The target is a DUF1987 domain-containing protein from Bacteroidota, and the sequence shown may be just one domain of it.

Target sequence: MMESLHIEATDDTPKISFNPQNGMMEISSRSLPENAGAFYDKVNNWFKVYLNHAHEKTTVKFHFDYISTSSAKQLIQLFNSLNQLAKSKKVDILWCYDQGDSDMLQTGQRLQKLSEVEFQYQEI

The site is mostly helical. The target's T69, A72, K73, I76, Q77 and N80 form one stretch, and T107, R110, L111, K113 and L114 form another, followed by loop residues S115 and E116. It mixes hydrophobic surface with charged and polar side chains.

The binder is an 85-residue helical minibinder.

Starting sequence: MSRREMKEILREYAREARTLEEALEAAAEILARLGVEGNEEVYDILLEALQYAIFLAEMGGEPDIPEEELEEVVAEIEEAIRAAQ

Structure prediction before any mutation:
Amino acid sequence: MMESLHIEATDDTPKISFNPQNGMMEISSRSLPENAGAFYDKVNNWFKVYLNHAHEKTTVKFHFDYISTSSAKQLIQLFNSLNQLAKSKKVDILWCYDQGDSDMLQTGQRLQKLSEVEFQYQEI
Amino acid sequence: MSRREMKEILREYAREARTLEEALEAAAEILARLGVEGNEEVYDILLEALQYAIFLAEMGGEPDIPEEELEEVVAEIEEAIRAAQ
Repeated sequence: MMESLHIEATDDTPKISFNPQNGMMEISSRSLPENAGAFYDKVNNWFKVYLNHAHEKTTVKFHFDYISTSSAKQLIQLFNSLNQLAKSKKVDILWCYDQGDSDMLQTGQRLQKLSEVEFQYQEI
Repeated sequence: MSRREMKEILREYAREARTLEEALEAAAEILARLGVEGNEEVYDILLEALQYAIFLAEMGGEPDIPEEELEEVVAEIEEAIRAAQ
């Protein structure tokens, strides 16, 4: 039985809430850690294990107030894990952005170009 | 192959790749030029570096991998090759 991953948000790191039992995954708030690799290693390593225990449907919701370029770099690894998962399971990627935040919408669109899974967009 | 040669190869492909499909093809070609076909870890490192270069270019940044990123990528490739021996 795989354990959930829960990381509380801080001023400069996002909330992580990954539930392997129902496939509901969330990353939200702010991401500007001093060492993005160190923070996101936990997230990416957890998800690599999840690939072997994945729920029939995985939904990953992203909702950033702000995301640094170094954080976006780390998310590429996560998108590659999601590309692999999508070969055998249903994967939905939901990119949420606050009303009026065209920069965040644009960021999602740029990241989608690096993904084999099409993003769904939701204004909040 | 030297670190300098690896950096030159990586820059060459990063300047050309603009889509995910091109990045996938470039990663496979670089893997072959490095003589490590089948090394999945090196392939993943290459692909991520090329994807990041595309992302930076989309943001209006450099059309190439930044030097600091290139140093890190090469170090990771060297370690992954050593680990496979």

Its third helix supplies most of the interface, with help from the second and fourth. All structures and binding effects described here come from computation, not experiment.

## Design 1

With L20R and E48G, predicted binding is weaker than for the starting design. Binder L20 rests against target L114, S115 and E116. Arginine keeps those contacts and adds a salt bridge to E116 and hydrogen bonds to N80 and the L114 backbone. Glycine at binder position 48, however, gives up the contact with target Q77 and may loosen the third helix, perhaps outweighing those gains.

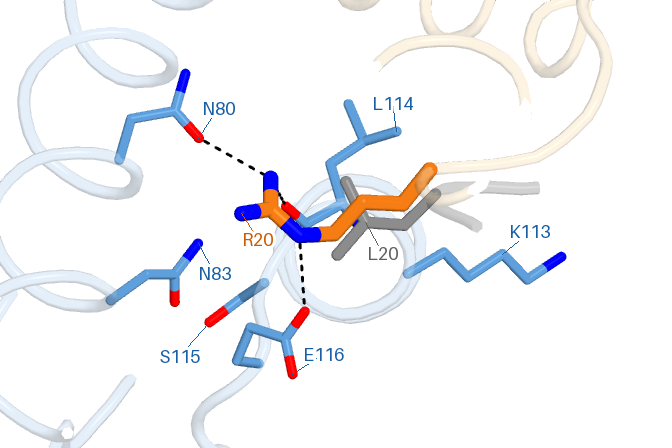
L20R near target N80, L114 and E116, with the old side chain gray, the new one orange and target residues blue. Dashes in these pictures mark polar contacts in a single prediction; the text follows the consensus of the predictions, so the two can differ.

## Design 2

F55I, E58L and E69P together score far below the starting design. Binder F55 lies against target A72, R110, L111 and L114, whereas the smaller isoleucine reaches I76 but loses R110 and L111. The uncharged replacements at binder positions 58 and 69 remove salt bridges to target K113 and K73. Any of these losses could contribute.

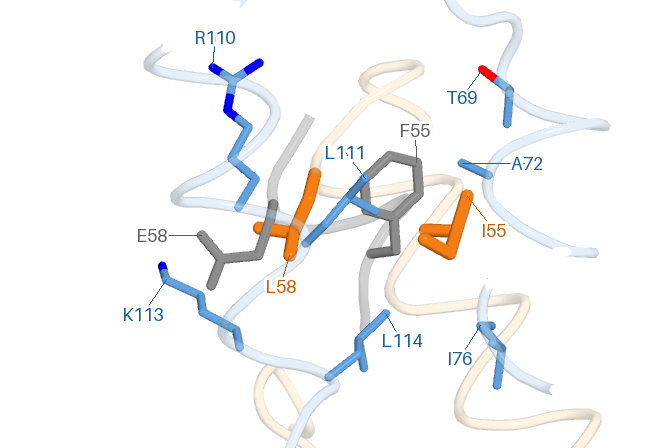
F55I and E58L beside target A72, I76, R110, L111, K113 and L114.

## Design 3

Combining L47Y, Q51E and F55M is predicted to weaken binding greatly. The complex cannot be modelled reliably, so the new contacts are unknown. Binder Q51 had donated a hydrogen bond to the target's L114 backbone, which a charged glutamate cannot do. That is one possible cause, alongside the loss of the F55 ring.

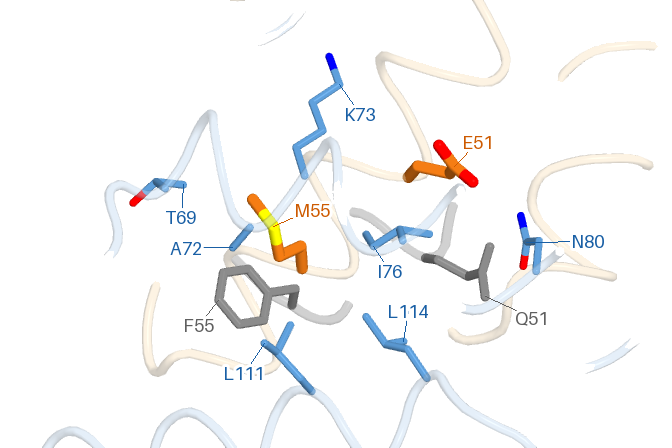
F55M and Q51E with target A72, I76, N80, L111 and L114.

## Design 4

E58D and E69D increase predicted affinity over the starting design. Both shorten a side chain while keeping its negative charge. Binder D58 retains the salt bridge to target K113 and adds one to R110, while binder D69 still pairs with target K73. The shorter acid may fit better between R110 and K113, although neither mutation is tested alone. Both carry forward in what is now the best design so far.

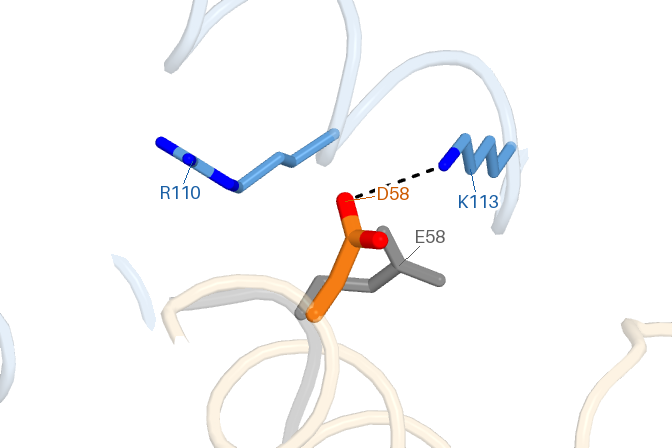
E58D beside target R110 and K113.

## Design 5

E48T, Y52G and D58E are predicted to destabilize the complex severely relative to design 4. Binder T48 trades contact with target Q77 for a hydrogen bond to N80. Glycine removes the binder's Y52 ring from target K73 and I76, and binder E58 pairs with K113 but loses R110. Lost packing and a more flexible helix probably both matter.

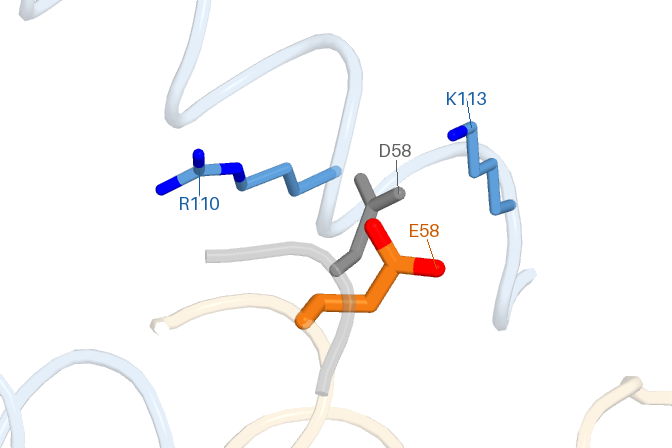
D58E beside target R110 and K113.

## Design 6

K7I and E48T leave predicted binding about the same as in design 4, which remains the best design so far. Binder position 7, on the first helix, sits outside the interface. T48 only grazes the target around Q77, where E48 made firmer contact. The glutamate therefore seems dispensable, and design 5 probably suffered from its other mutations.

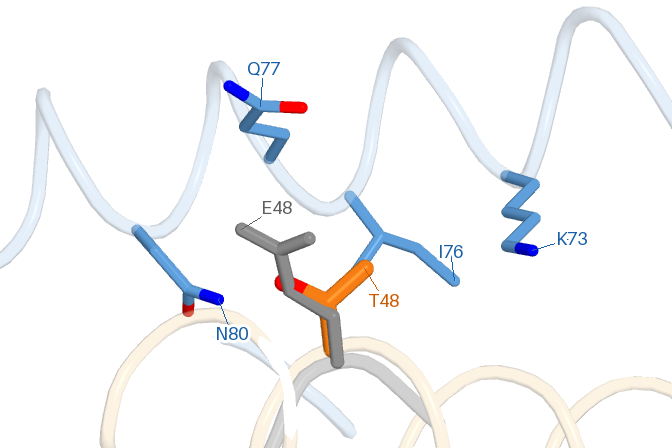
E48T near target K73, I76, Q77 and N80.

## Design 7

Predicted affinity decreases sharply with L20A and F55S. No dependable binding arrangement emerges. Binder L20 had covered target L114 through E116, and F55 had lain against A72, R110 and L111. Shrinking both plausibly removes too much hydrophobic contact to hold the binder in place.

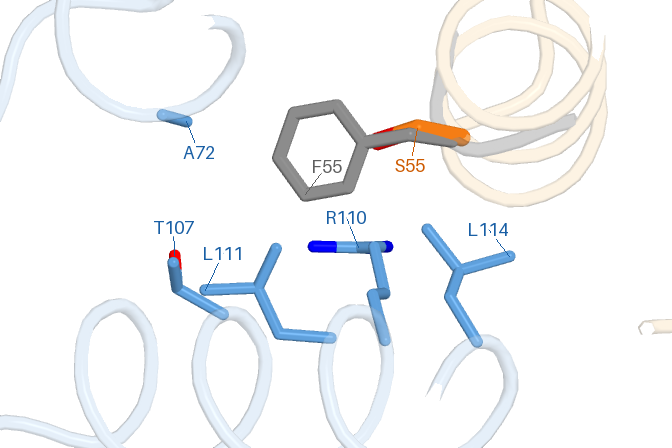
F55S laid onto the earlier design's pose, near target A72, R110 and L111.

## Design 8

The variant with L24K, E48V and Y52H scores above design 4. Binder L24 made no lasting contact, but lysine forms a salt bridge with target E116. Binder V48 adds target K73 to its contact with Q77. Binder H52 stays against K73, gives up I76 and hydrogen-bonds to the target's T69 backbone.

Elsewhere, binder F55 gains target T107 and L56 gains T69, while binder D69 and E72 lose their salt bridges to K73. The new contacts appear to outweigh the losses, though no single mutation can be credited. All three carry forward, making this the best design so far.

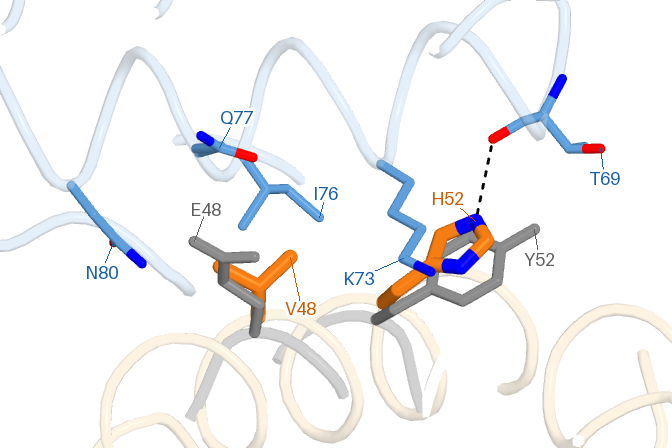
E48V and Y52H near target T69, K73, I76 and Q77.

## Design 9

Predicted binding is weaker than in design 8 after K24N, L47A and D58Q. Binder N24 loses the salt bridge to target E116, and A47 gives up a marginal contact with N80. Binder Q58 hydrogen-bonds to target K113 and the R110 backbone, but carries no charge. Neutral polar groups seem to be poor substitutes for these charge pairs.

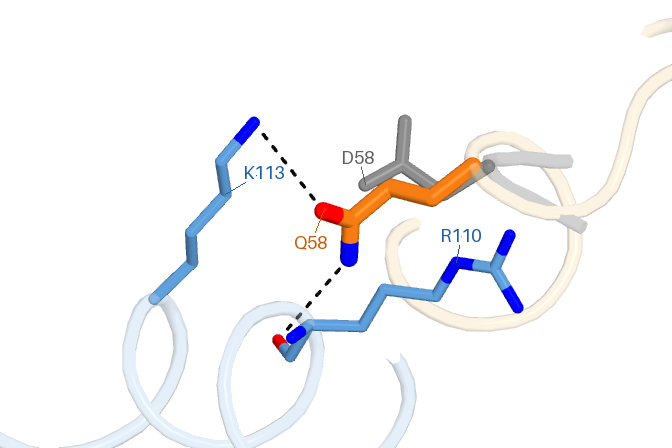
D58Q beside target R110 and K113.

## Design 10

V48L, I54L and L56H score below design 8. Binder L48 adds target I76 to its contacts, and L54 meets L114 as isoleucine did. Binder H56 largely withdraws from target T69, which binder M59 also loses, and Q51 no longer nestles against L114. These small packing losses may add up.

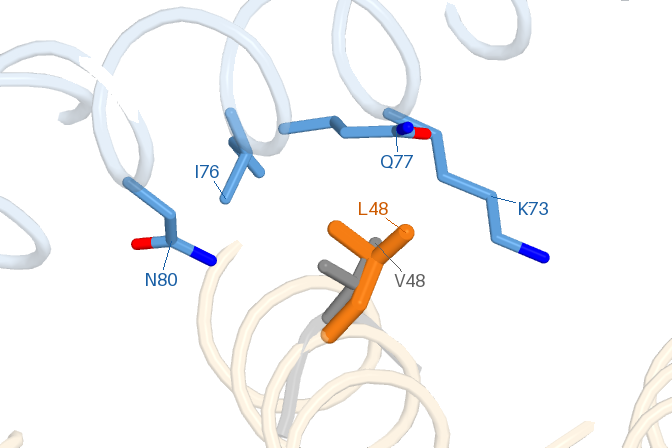
V48L near target K73, I76 and Q77.

## Design 11

L47W and D58A are predicted to weaken binding substantially. Despite its bulk, binder W47 only brushes target N80, as leucine did. Binder A58 still touches target R110 but loses the backbone hydrogen bond there and the salt bridge to K113. The link from binder K24 to target E116 also disappears, so lost charge pairing is a likely explanation.

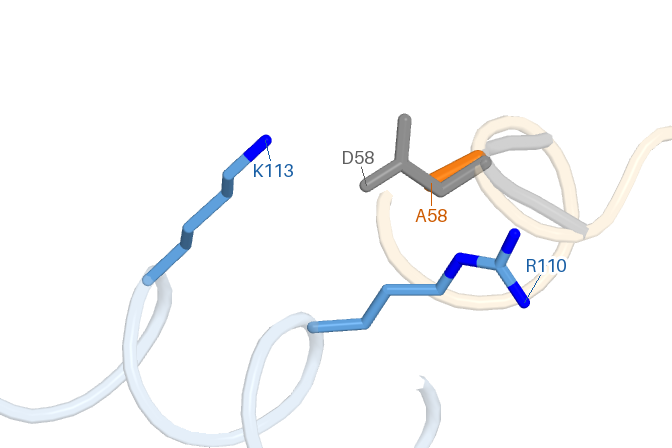
D58A beside target R110 and K113.

## Design 12

With K24P and L56R, predicted affinity decreases steeply. Proline removes the binder's salt bridge to target E116 and may distort the second helix. Binder R56 keeps leucine's contact with target T69, but brings positive charge to an already basic site. Binder Q51 and I54 also lose interactions with target L114.

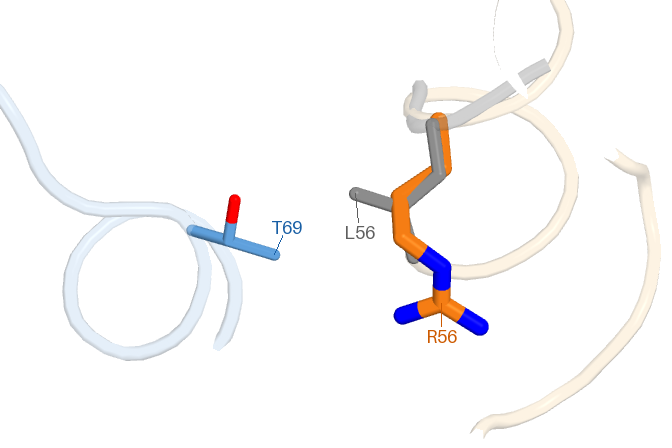
L56R beside target T69.

## Design 13

L20A, L47A and F55R score far below design 8. The binder's placement is too uncertain to assign contacts. The alanines trim side chains that faced target L114 and N80. Arginine replaces the binder's F55 ring with a positive charge near target R110 and hydrophobic L111, which is probably a poor match.

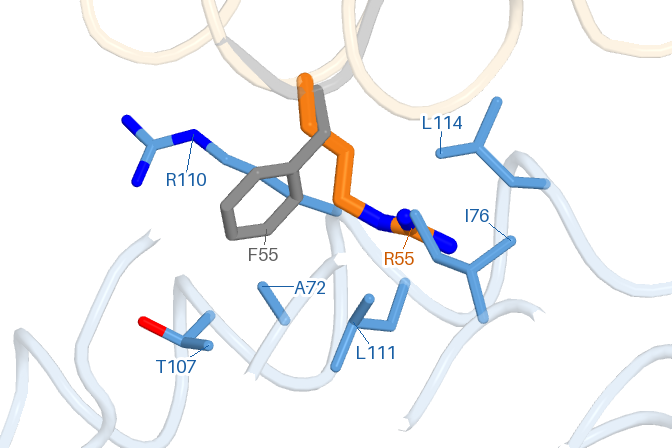
F55R laid onto the earlier design's pose, near target A72, T107, R110 and L111.

## Design 14

K24H, F55H and E72R are predicted to destabilize the complex. Binder H24 merely skims target E116, without lysine's salt bridge. Binder H55 keeps target L111 but loses A72, T107 and R110, suggesting that a smaller, more polar ring covers this patch less well. Binder position 72 loses only a faint contact with target K73.

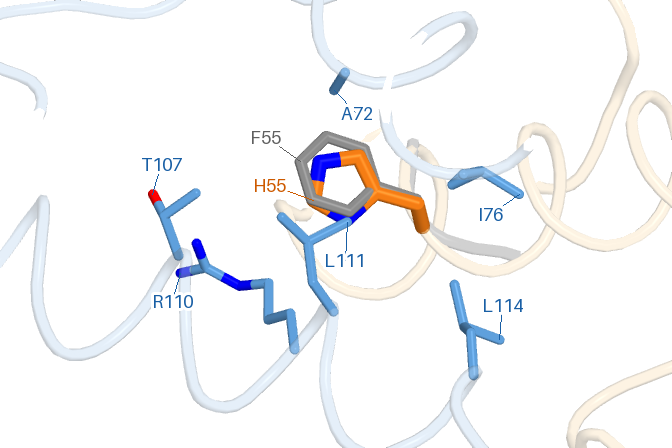
F55H among target A72, T107, R110 and L111.

## Design 15

Predicted binding is much weaker with K24N, I54Y and E72Y. Binder N24 again loses target E116, and Y72 makes no persistent contact. Binder Y54 still meets target L114, but binder L20 loses that residue and Q51 loses its hydrogen bond to the L114 backbone. The larger ring may crowd its neighbours.

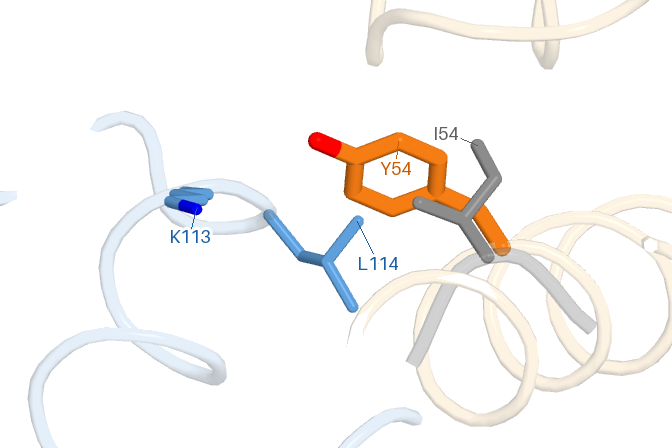
I54Y beside target K113 and L114.

## Design 16

Q51Y and L56Q bring a large decrease in predicted affinity. Binder Y51 lies against target I76, N80 and L114, but lacks glutamine's hydrogen bonds to N80 and the L114 backbone. Binder Q56 exchanges contact with target T69 for a hydrogen bond to K73, and H52 loses its bond to the T69 backbone. The new interactions apparently cannot compensate.

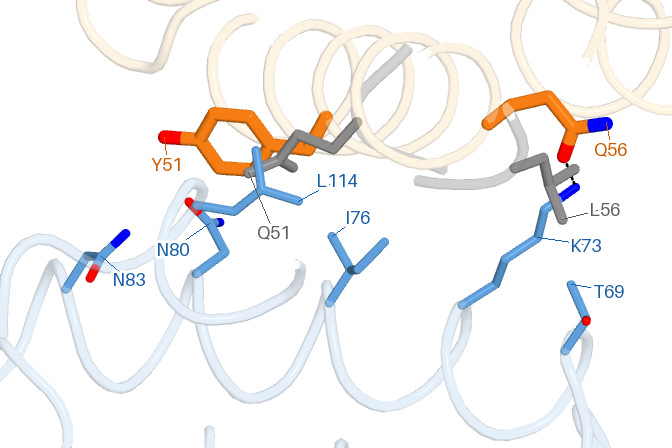
Q51Y and L56Q with target T69, K73, I76, N80 and L114.

## Design 17

The pair Q51V and I54F is predicted to destabilize the complex markedly. Binder V51 keeps the contacts with target I76 and L114, but its side chain cannot hydrogen-bond. Binder F54 stays on L114 while L20 loses it, as happened with tyrosine at position 54. Missing hydrogen bonds and crowding are both plausible causes.

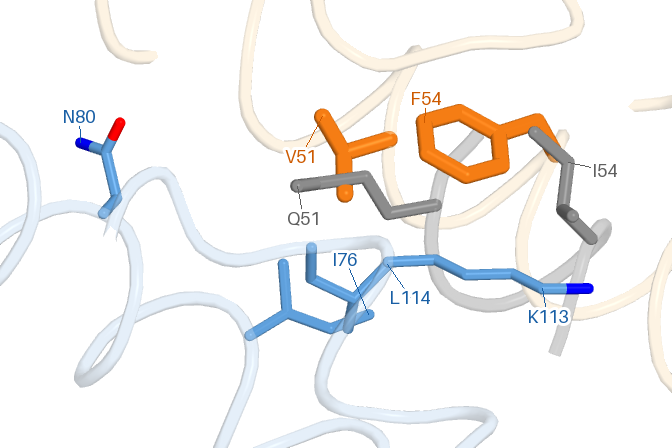
Q51V and I54F near target I76, N80 and L114.

## Design 18

L47A, L56F and V73L score below design 8. Binder positions 47 and 73 lose only glancing contacts with target N80 and K73, respectively. Binder F56 scarcely reaches target T69, and M59 loses it too, as with histidine at position 56. A ring may fit this edge less well than leucine.

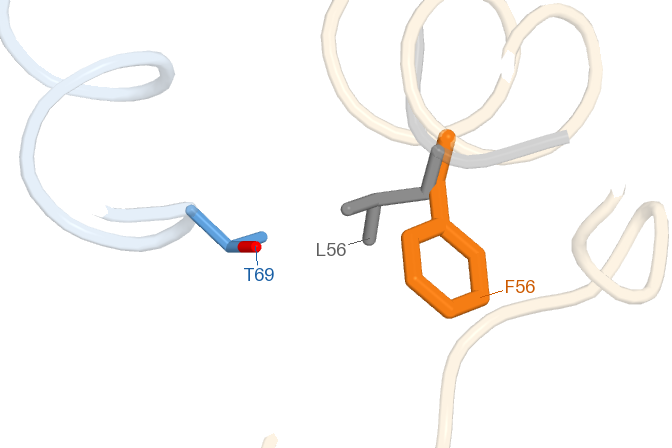
L56F beside target T69.

## Design 19

With Q51K and H52F, predicted binding is essentially unchanged from design 8, so neither is kept. Binder K51 reproduces glutamine's contacts, including the hydrogen bonds to target N80 and the L114 backbone. Binder F52 gives up the hydrogen bond to the target's T69 backbone but lies against T69, K73 and I76. Binder D69 also regains its salt bridge to K73, so gains and losses may balance.

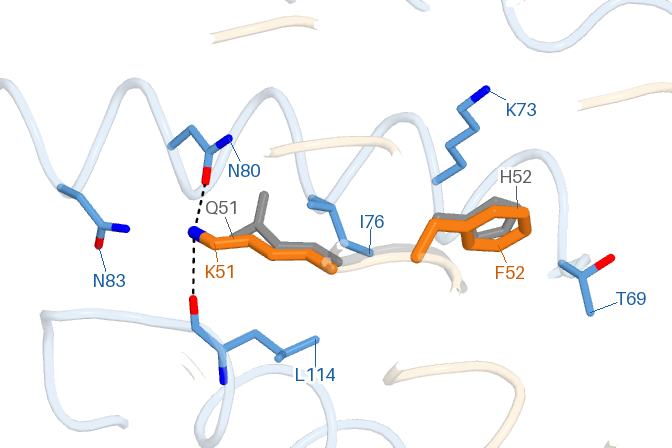
Q51K and H52F with target T69, K73, I76, N80 and L114.

## The final design

Design 8 is the best overall, carrying L24K, E48V, Y52H, E58D and E69D. Its predicted binding is much stronger than the starting design's, and its interface is modelled with confidence.

Final sequence: MSRREMKEILREYAREARTLEEAKEAAAEILARLGVEGNEEVYDILLVALQHAIFLADMGGEPDIPEEDLEEVVAEIEEAIRAAQ

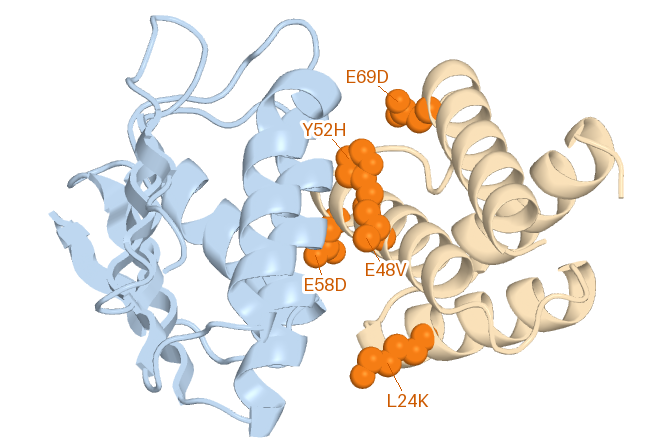
The final complex, with the target pale blue, the binder pale orange and side chains that differ from the start as orange spheres.

## What this target wants

Because the mutations came in groups, preferences at single positions are inferences. At the centre, the predictions favor phenylalanine at binder position 55, against target A72, T107, R110 and L111. Binder position 51 appears to need a flexible hydrogen-bond donor, glutamine or lysine, reaching target N80 and the L114 backbone.

Around these, the predictions favor binder L20 and I54 against target L114, and L56 and M59 against T69. Near target K73, valine suits binder position 48, and histidine, phenylalanine or tyrosine appears workable at 52. Complementary charges complete the interface, with binder D58 facing target R110 and K113, and binder K24 facing E116.

The predictions argue against replacing binder F55, neutralizing position 58 or 24, placing rings at 54 or 56, and putting glycine or proline into the contacting helices.